The target is a peptidylprolyl isomerase from a Xanthomonadales bacterium, possibly a single domain of it.

Target sequence: MAIFINKVEISDEEIGREMQYHPAETREGAWHSAAQSLVIRQLLLQQAANNGLSADDALNSSSQQEEAVIDQLLEQDVKVPQADTATCRRFYDTHQESFIDKESGQRRAFDEVHEQIRGYIHTKAMRVAVAEYIKALSFEAEIKGFDL

Starting minibinder sequence: NEKIEELIELFEKLAEEEEKLEKNDISFEEVLELEKIVIRYAVELMKNDPEIRSKLTTYILSSPLGYLYMRIFRRMEREVGDEEVEEEEEEEQ

All structures here are computer-generated, and effects on binding are predicted from them rather than measured.

## Variant 1: I4->L and R53->M

Binder I4, in helix 1, rests against target Y21, while R53, in helix 3, forms a salt bridge with target E67. Should the binder carry I4->L and R53->M, its predicted affinity holds about steady, so the starting design remains the incumbent (the best design so far).

L4 keeps the Y21 contact, and M53 lies against target Q64 and E67. The lost salt bridge may be dispensable, or offset by new bonds elsewhere, including one from binder T57 to E67.

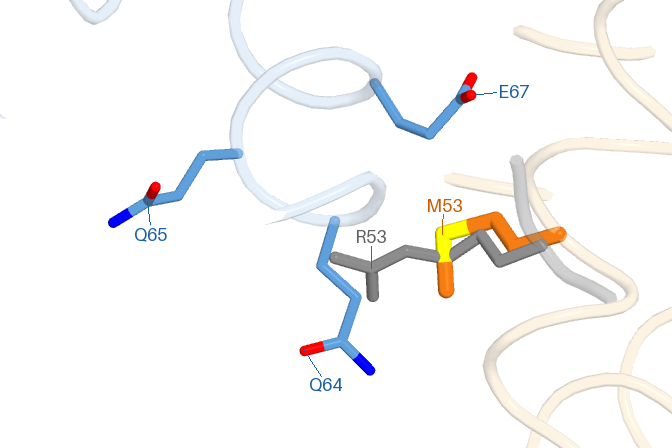
R53->M beside target Q64, Q65 and E67, with the old side chain gray, the new one orange and target residues blue. Dashes in these pictures mark polar contacts in a single prediction; the text counts only contacts that most of the models share.

## Variant 2: N24->V and P64->D

Both changes fall in binder loops. N24 hydrogen-bonds to target S98, and the backbone of P64 to target R127. The variant's modelled grip on the target loosens, and it is dropped.

V24 touches target E97, but its side chain cannot hydrogen-bond, and D64 only grazes R127 despite their opposite charges. Losing the polar links plausibly explains the decline, though neither change is isolated.

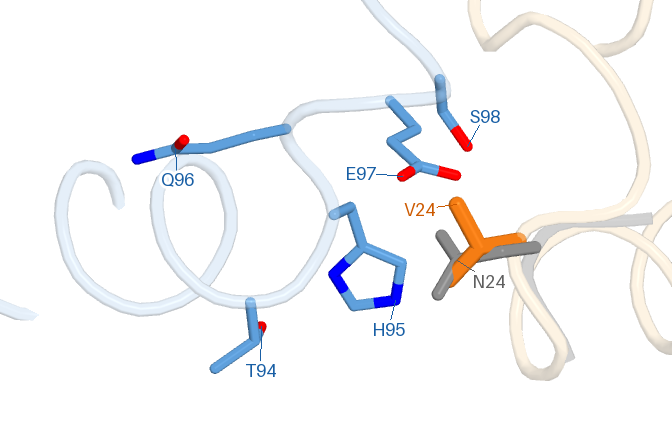
N24->V beside target residues T94 through S98.

## Variant 3: Y59->I and F73->V

Binder Y59, in helix 3, leans on target H22, and F73, in helix 4, covers target A68 and D71. Computed affinity is higher than the incumbent's, and both changes carry forward.

I59 contacts target Y21 as well as H22, while V73 retains only D71. Binder R53 gains a salt bridge to D71, and binder L61 shifts from target I70 to L74. A compact, branched side chain may fit the Y21/H22 rings better, but the credit belongs to the pair.

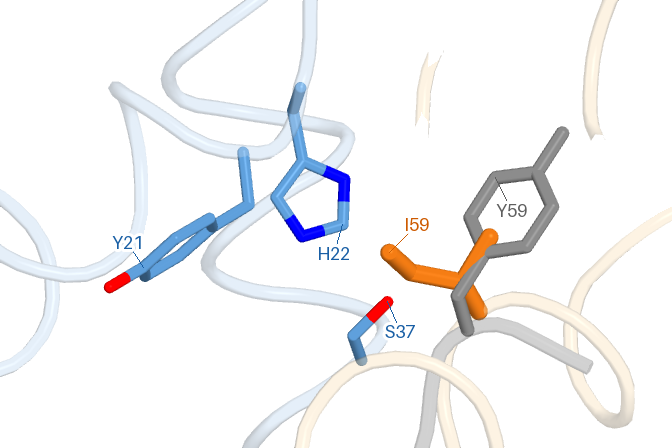
Y59->I with target Y21, H22 and S37.

## Variant 4: K55->P and T58->N

In binder helix 3, K55 pairs with target E18 and touches Y21, while T58 sits against target S37 and R41. Our model estimates that K55->P with T58->N boosts binding, making this the incumbent.

P55 gives up the salt bridge but stays on Y21. N58 hydrogen-bonds to target E18 and R41. An amide can both donate and accept, which probably suits a spot between an acid and a base, although proline's rigidity could also contribute.

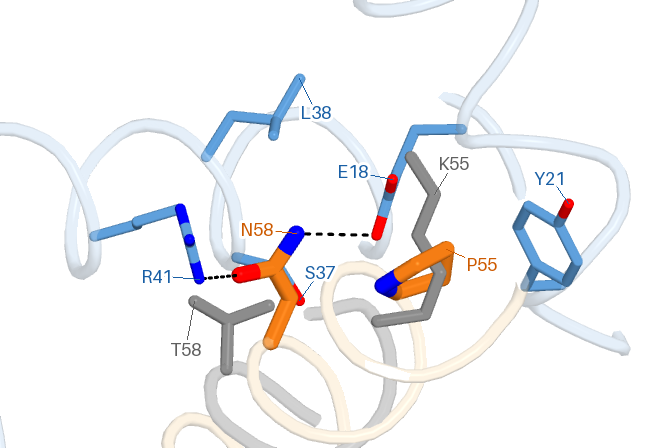
T58->N and K55->P near target E18, Y21, S37 and R41.

## Variant 5: I52->F and V73->R

Binder I52, in helix 3, hardly reaches target Y21, and V73 rests on target D71. With I52->F and V73->R, affinity is expected to stay about level, and the incumbent stands.

F52 now meets Y21, while R73 lies against D71 without forming a salt bridge. Binder Y69 loses its contacts with D71 and the target E67 backbone, so gains and losses may cancel.

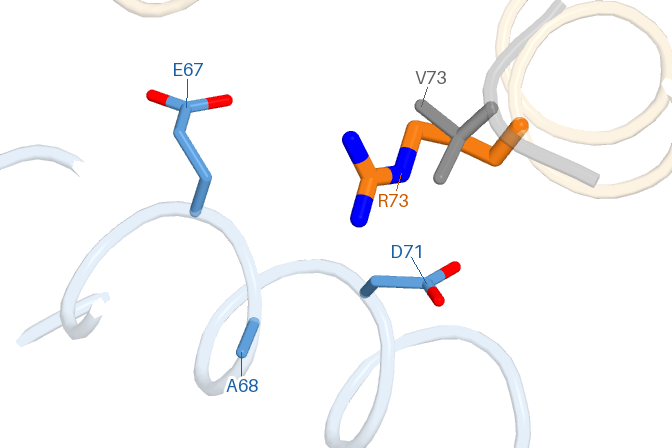
V73->R with target E67, A68 and D71.

## Variant 6: E29->Q and Y69->F

Binder E29, in helix 2, forms a salt bridge with target R108. Y69, in helix 4, hydrogen-bonds to the backbone of target E67 and lies across I70, D71 and L74. The predicted grip neither tightens nor loosens appreciably, and neither change is kept.

Q29 still holds R108, through a hydrogen bond, and F69 covers the same patch without a hydroxyl. Neither the charge nor the hydroxyl looks essential, though a restored salt bridge from binder R53 to E67 may compensate.

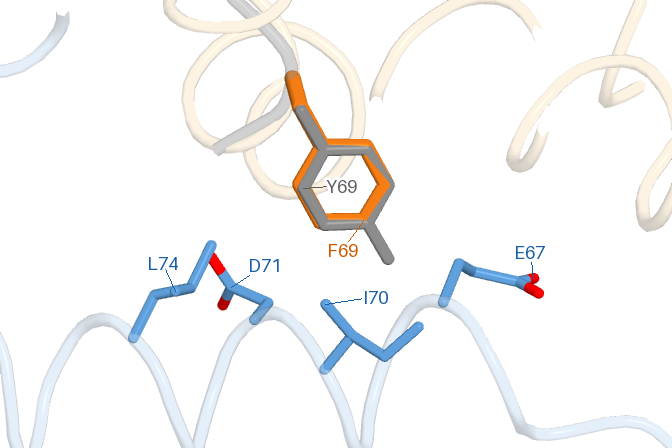
Y69->F against target E67, I70, D71 and L74.

## Variant 7: E18->G and E35->F

Binder E18, in helix 1, forms a salt bridge with target K124, while E35, in helix 2, just brushes target T123. Predicted affinity is far lower than the incumbent's, and the variant is discarded.

The model cannot place this binder reliably, so there are no contacts to interpret. Glycine removes the salt bridge and tends to destabilize helices, and phenylalanine puts a bulky ring where an acid was. Either could be responsible.

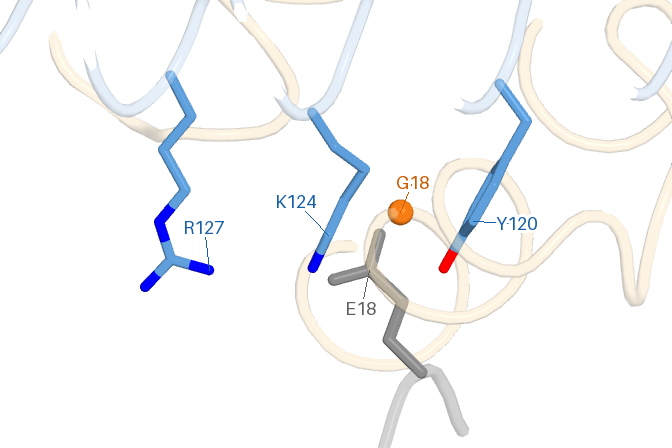
E18->G, laid onto the earlier design's pose, with target Y120, K124 and R127.

## Variant 8: E29->D and L68->R

Binder E29 pairs with target R108, and L68, in helix 4, makes only marginal contact with target T123. The model estimates that E29->D with L68->R diminishes binding, so the incumbent stays.

D29 preserves the salt bridge. R68 reaches T123, while neighboring binder Y67 loses that contact and picks up target V130. Arginine may crowd this site or sit poorly near the positive target R127, but aspartate's lower helix propensity could matter too.

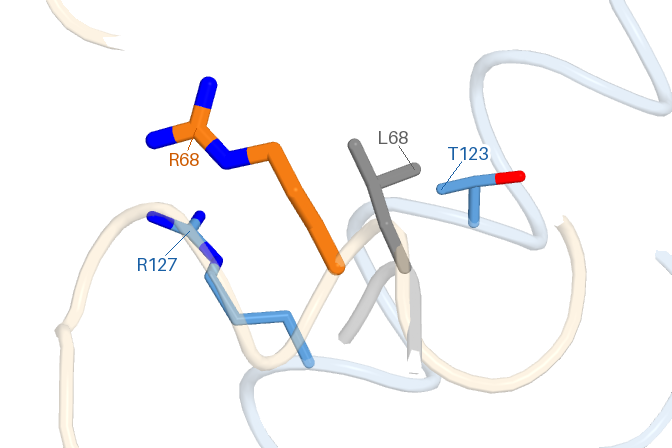
L68->R beside target T123 and R127.

## Variant 9: T57->S and V73->Y

Binder T57, in helix 3, touches and hydrogen-bonds to target E67, and V73 contacts target D71. If the binder carries T57->S and V73->Y, its computed affinity rises, and this variant becomes the incumbent.

S57 stays against E67 without the hydrogen bond, while Y73 spreads over target E67, A68 and D71. Binder S54 gains hydrogen bonds to target S63 and E67, and binder L61 reaches target L44. Broader coverage and a resettled helix 3 may both help. Ring size alone is an unlikely explanation, since variant 3 improves while losing a ring at 73.

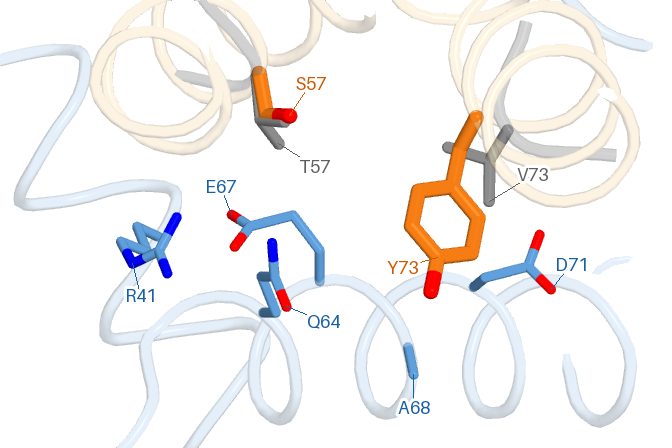
V73->Y and T57->S with target R41, Q64, E67, A68 and D71.

## Variant 10: S54->R and P64->G

Binder S54, in helix 3, hydrogen-bonds to target S63 and E67, whereas P64 by now scarcely meets target R127. The modelled grip is essentially unchanged, and the incumbent is retained.

R54 loses those bonds and lies against the like-charged target R41, while G64 remains peripheral. The contacts do not explain why this costs so little.

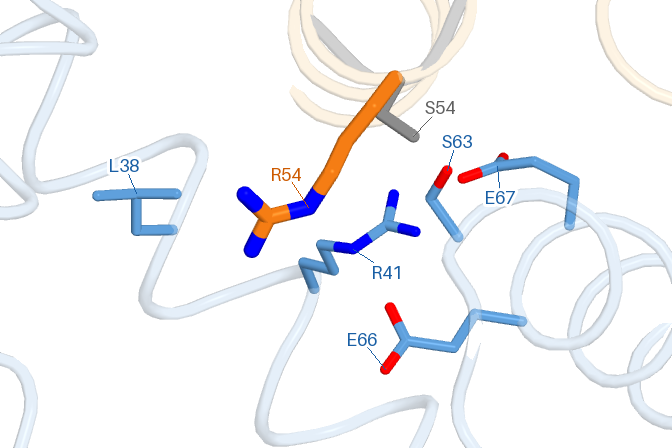
S54->R among target L38, R41, S63, E66 and E67.

## Variant 11: S27->P and Y73->F

Binder S27, in the loop before helix 2, skims target S98, and Y73 covers target E67, A68 and D71. Predicted affinity roughly matches the incumbent's, so neither change carries forward.

F73 keeps the same partners, suggesting that the hydroxyl adds little. P27 meets target K102, but binder E30 loses its salt bridge to that lysine, perhaps an even trade.

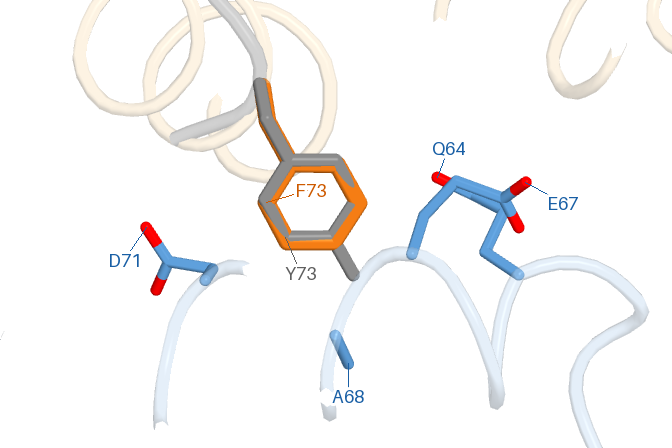
Y73->F with target Q64, E67, A68 and D71.

## Variant 12: S54->R and Y69->F

Binder S54 bonds to target S63 and E67, and Y69 bonds to the E67 backbone while touching target I70 and D71. The model estimates little change in binding from S54->R with Y69->F, and the incumbent holds.

R54 again sits near target R41, but this time a salt bridge to target E66 may offset the repulsion. F69 lies on E67, I70 and D71, supporting the idea that the ring matters more than its hydroxyl.

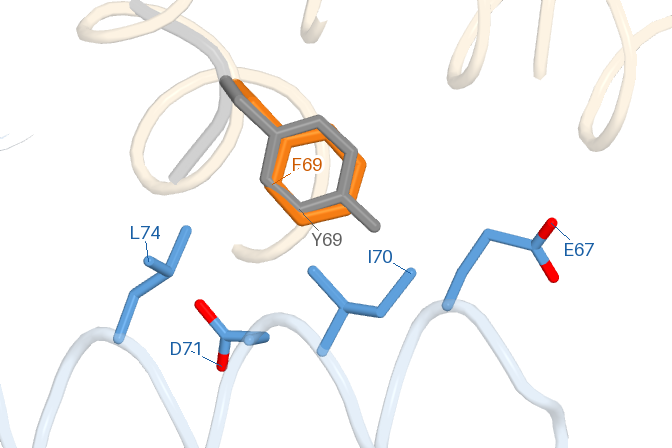
Y69->F beside target E67, I70, D71 and L74.

## Variant 13: I4->Q and R53->M

Binder I4 rests on target Y21, and R53 now only grazes target Q64. Should the binder take I4->Q and R53->M, its expected affinity falls sharply, and the variant is set aside.

Q4 still touches Y21, but binder E5 loses target P23. M53 meets target Q64 and E67 just as in variant 1, where it is tolerated alongside leucine at 4. This suggests that position 4 needs a hydrophobic side chain, although the two variants start from different incumbents.

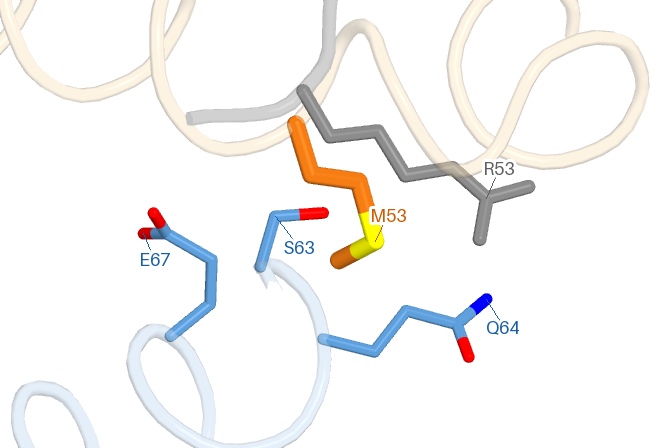
R53->M near target S63, Q64 and E67.

## Variant 14: P64->G and Y67->A

Binder P64 lies at the fringe of target R127, and Y67, in helix 4, spans target T123, M126 and R127. The computed grip stays much the same, leaving the incumbent in place.

G64 is still marginal. A67 keeps T123 and M126, and binder L65 takes up contact with R127, which may be why the large ring can be spared.

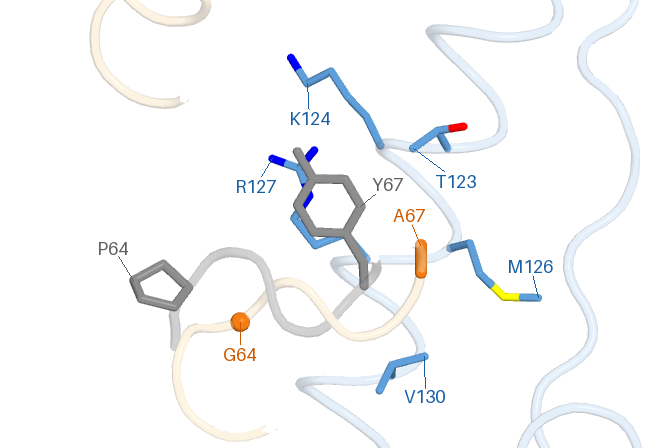
Y67->A and P64->G with target T123, K124, M126, R127 and V130.

## Variant 15: E18->D and S27->Y

In the incumbent, binder E18 pairs with target R127, and S27 has little contact with target S98. The variant's predicted affinity is about the same, and it is not adopted.

D18 keeps the salt bridge and hydrogen-bonds to target Y120, so a shorter acid appears adequate. Y27 reaches target I100 and K102 with no evident net benefit.

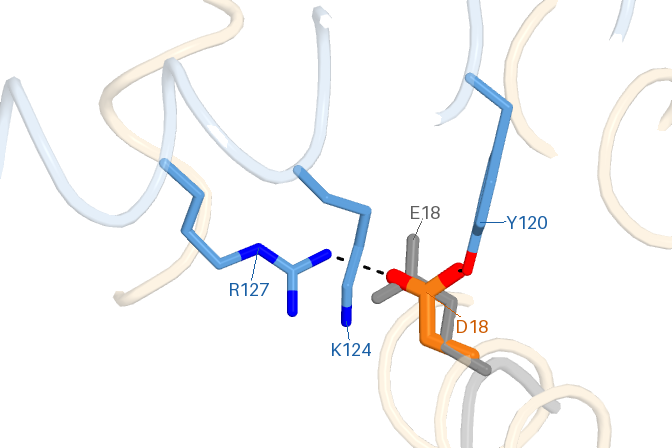
E18->D with target Y120, K124 and R127.

## Variant 16: E35->F and Y73->F

Binder E35 lightly touches target T123, while Y73 lies over target E67, A68 and D71. Our model estimates that E35->F with Y73->F greatly diminishes binding, and the incumbent stays.

Neither phenylalanine keeps a consistent contact with the target, and binder S54 loses its hydrogen bonds. Since Y73->F is tolerated in variant 11 and E35->F also appears in variant 7, the ring at 35 is the likelier cause, perhaps by disturbing the binder's fold or seating.

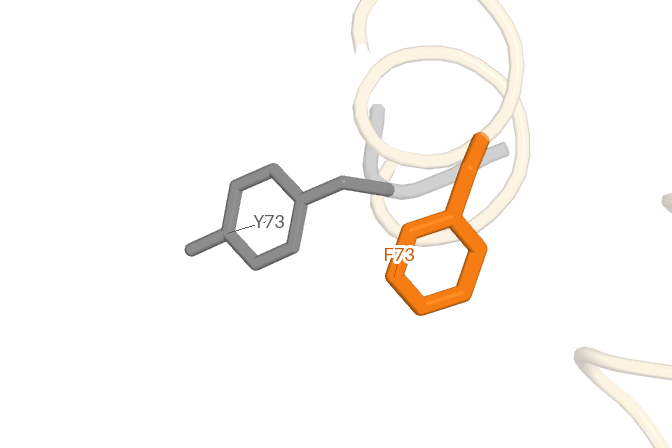
Y73->F, with the old binder laid onto the new pose and no target residue close enough to draw.

## Variant 17: F28->Q and P55->L

Binder F28, in helix 2, nestles among target F91, F99, Q116, I117 and Y120, and its backbone hydrogen-bonds to that of target S98. Binder P55 rests on target Y21. With F28->Q and P55->L, predicted affinity drops steeply, and both changes are discarded.

No trustworthy binding pose emerges. Replacing the ring in a largely hydrophobic pocket with a polar amide is the probable cause, though P55->L cannot be excluded.

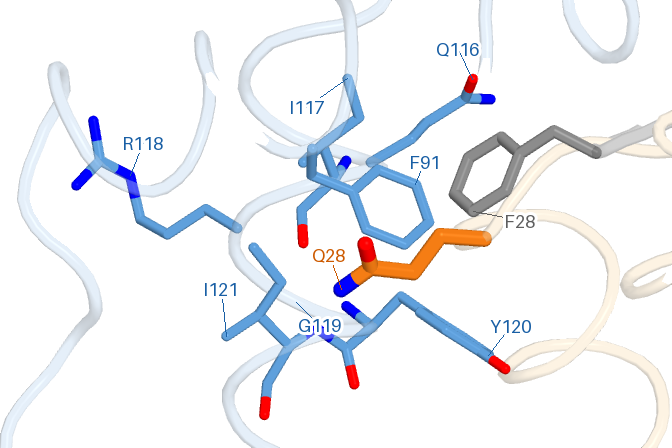
F28->Q, laid onto the earlier design's pose, with target F91, Q116, I117 and Y120.

## Overall best design

Variant 9 is the best design, with a confidently modelled interface and predicted binding far better than the start's. It carries K55->P, T57->S, T58->N, Y59->I and F73->Y, the last by way of valine.

Final sequence: NEKIEELIELFEKLAEEEEKLEKNDISFEEVLELEKIVIRYAVELMKNDPEIRSPLSNIILSSPLGYLYMRIYRRMEREVGDEEVEEEEEEEQ

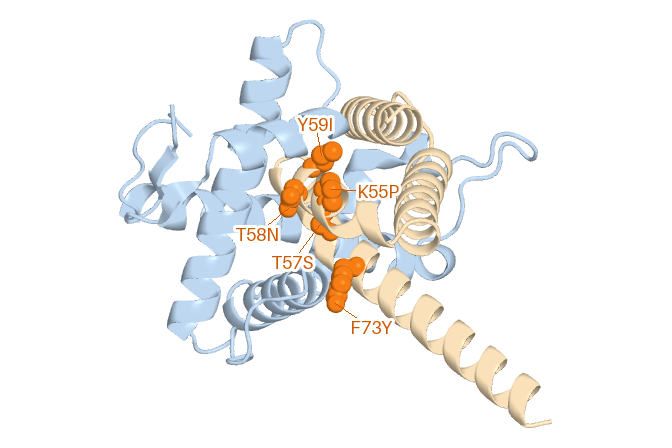
The final complex, with the target pale blue, the binder pale orange and side chains that differ from the start as orange spheres.

## What the target wants

Because changes come in pairs, preferences at single positions are inferences. The predictions favor an aromatic anchor at binder position 28, in the pocket formed by target F91, F99, I117 and Y120. Nearby, they favor keeping binder N24 bonded to target S98, a hydrogen-bonding side chain at 29 for target R108, and an acid at 18 facing target K124 and R127.

Around target Y21 and H22, they favor nonpolar side chains: isoleucine or leucine at binder position 4, proline at 55 and isoleucine at 59. Asparagine at 58 suits the gap between target E18 and R41, and serine at 57 fits beside target E67. Rings at 69 and 73 cover the target's E67 to D71 stretch, with hydroxyls optional. Binder positions 27, 54 and 67 appear tolerant.

The predictions argue most strongly against phenylalanine at 35 and glutamine at 4 or 28. Glycine at 18, leucine at 55, valine at 24, aspartate at 29 or 64, and arginine at 68 appear only in variants predicted to bind less well, so they also warrant caution.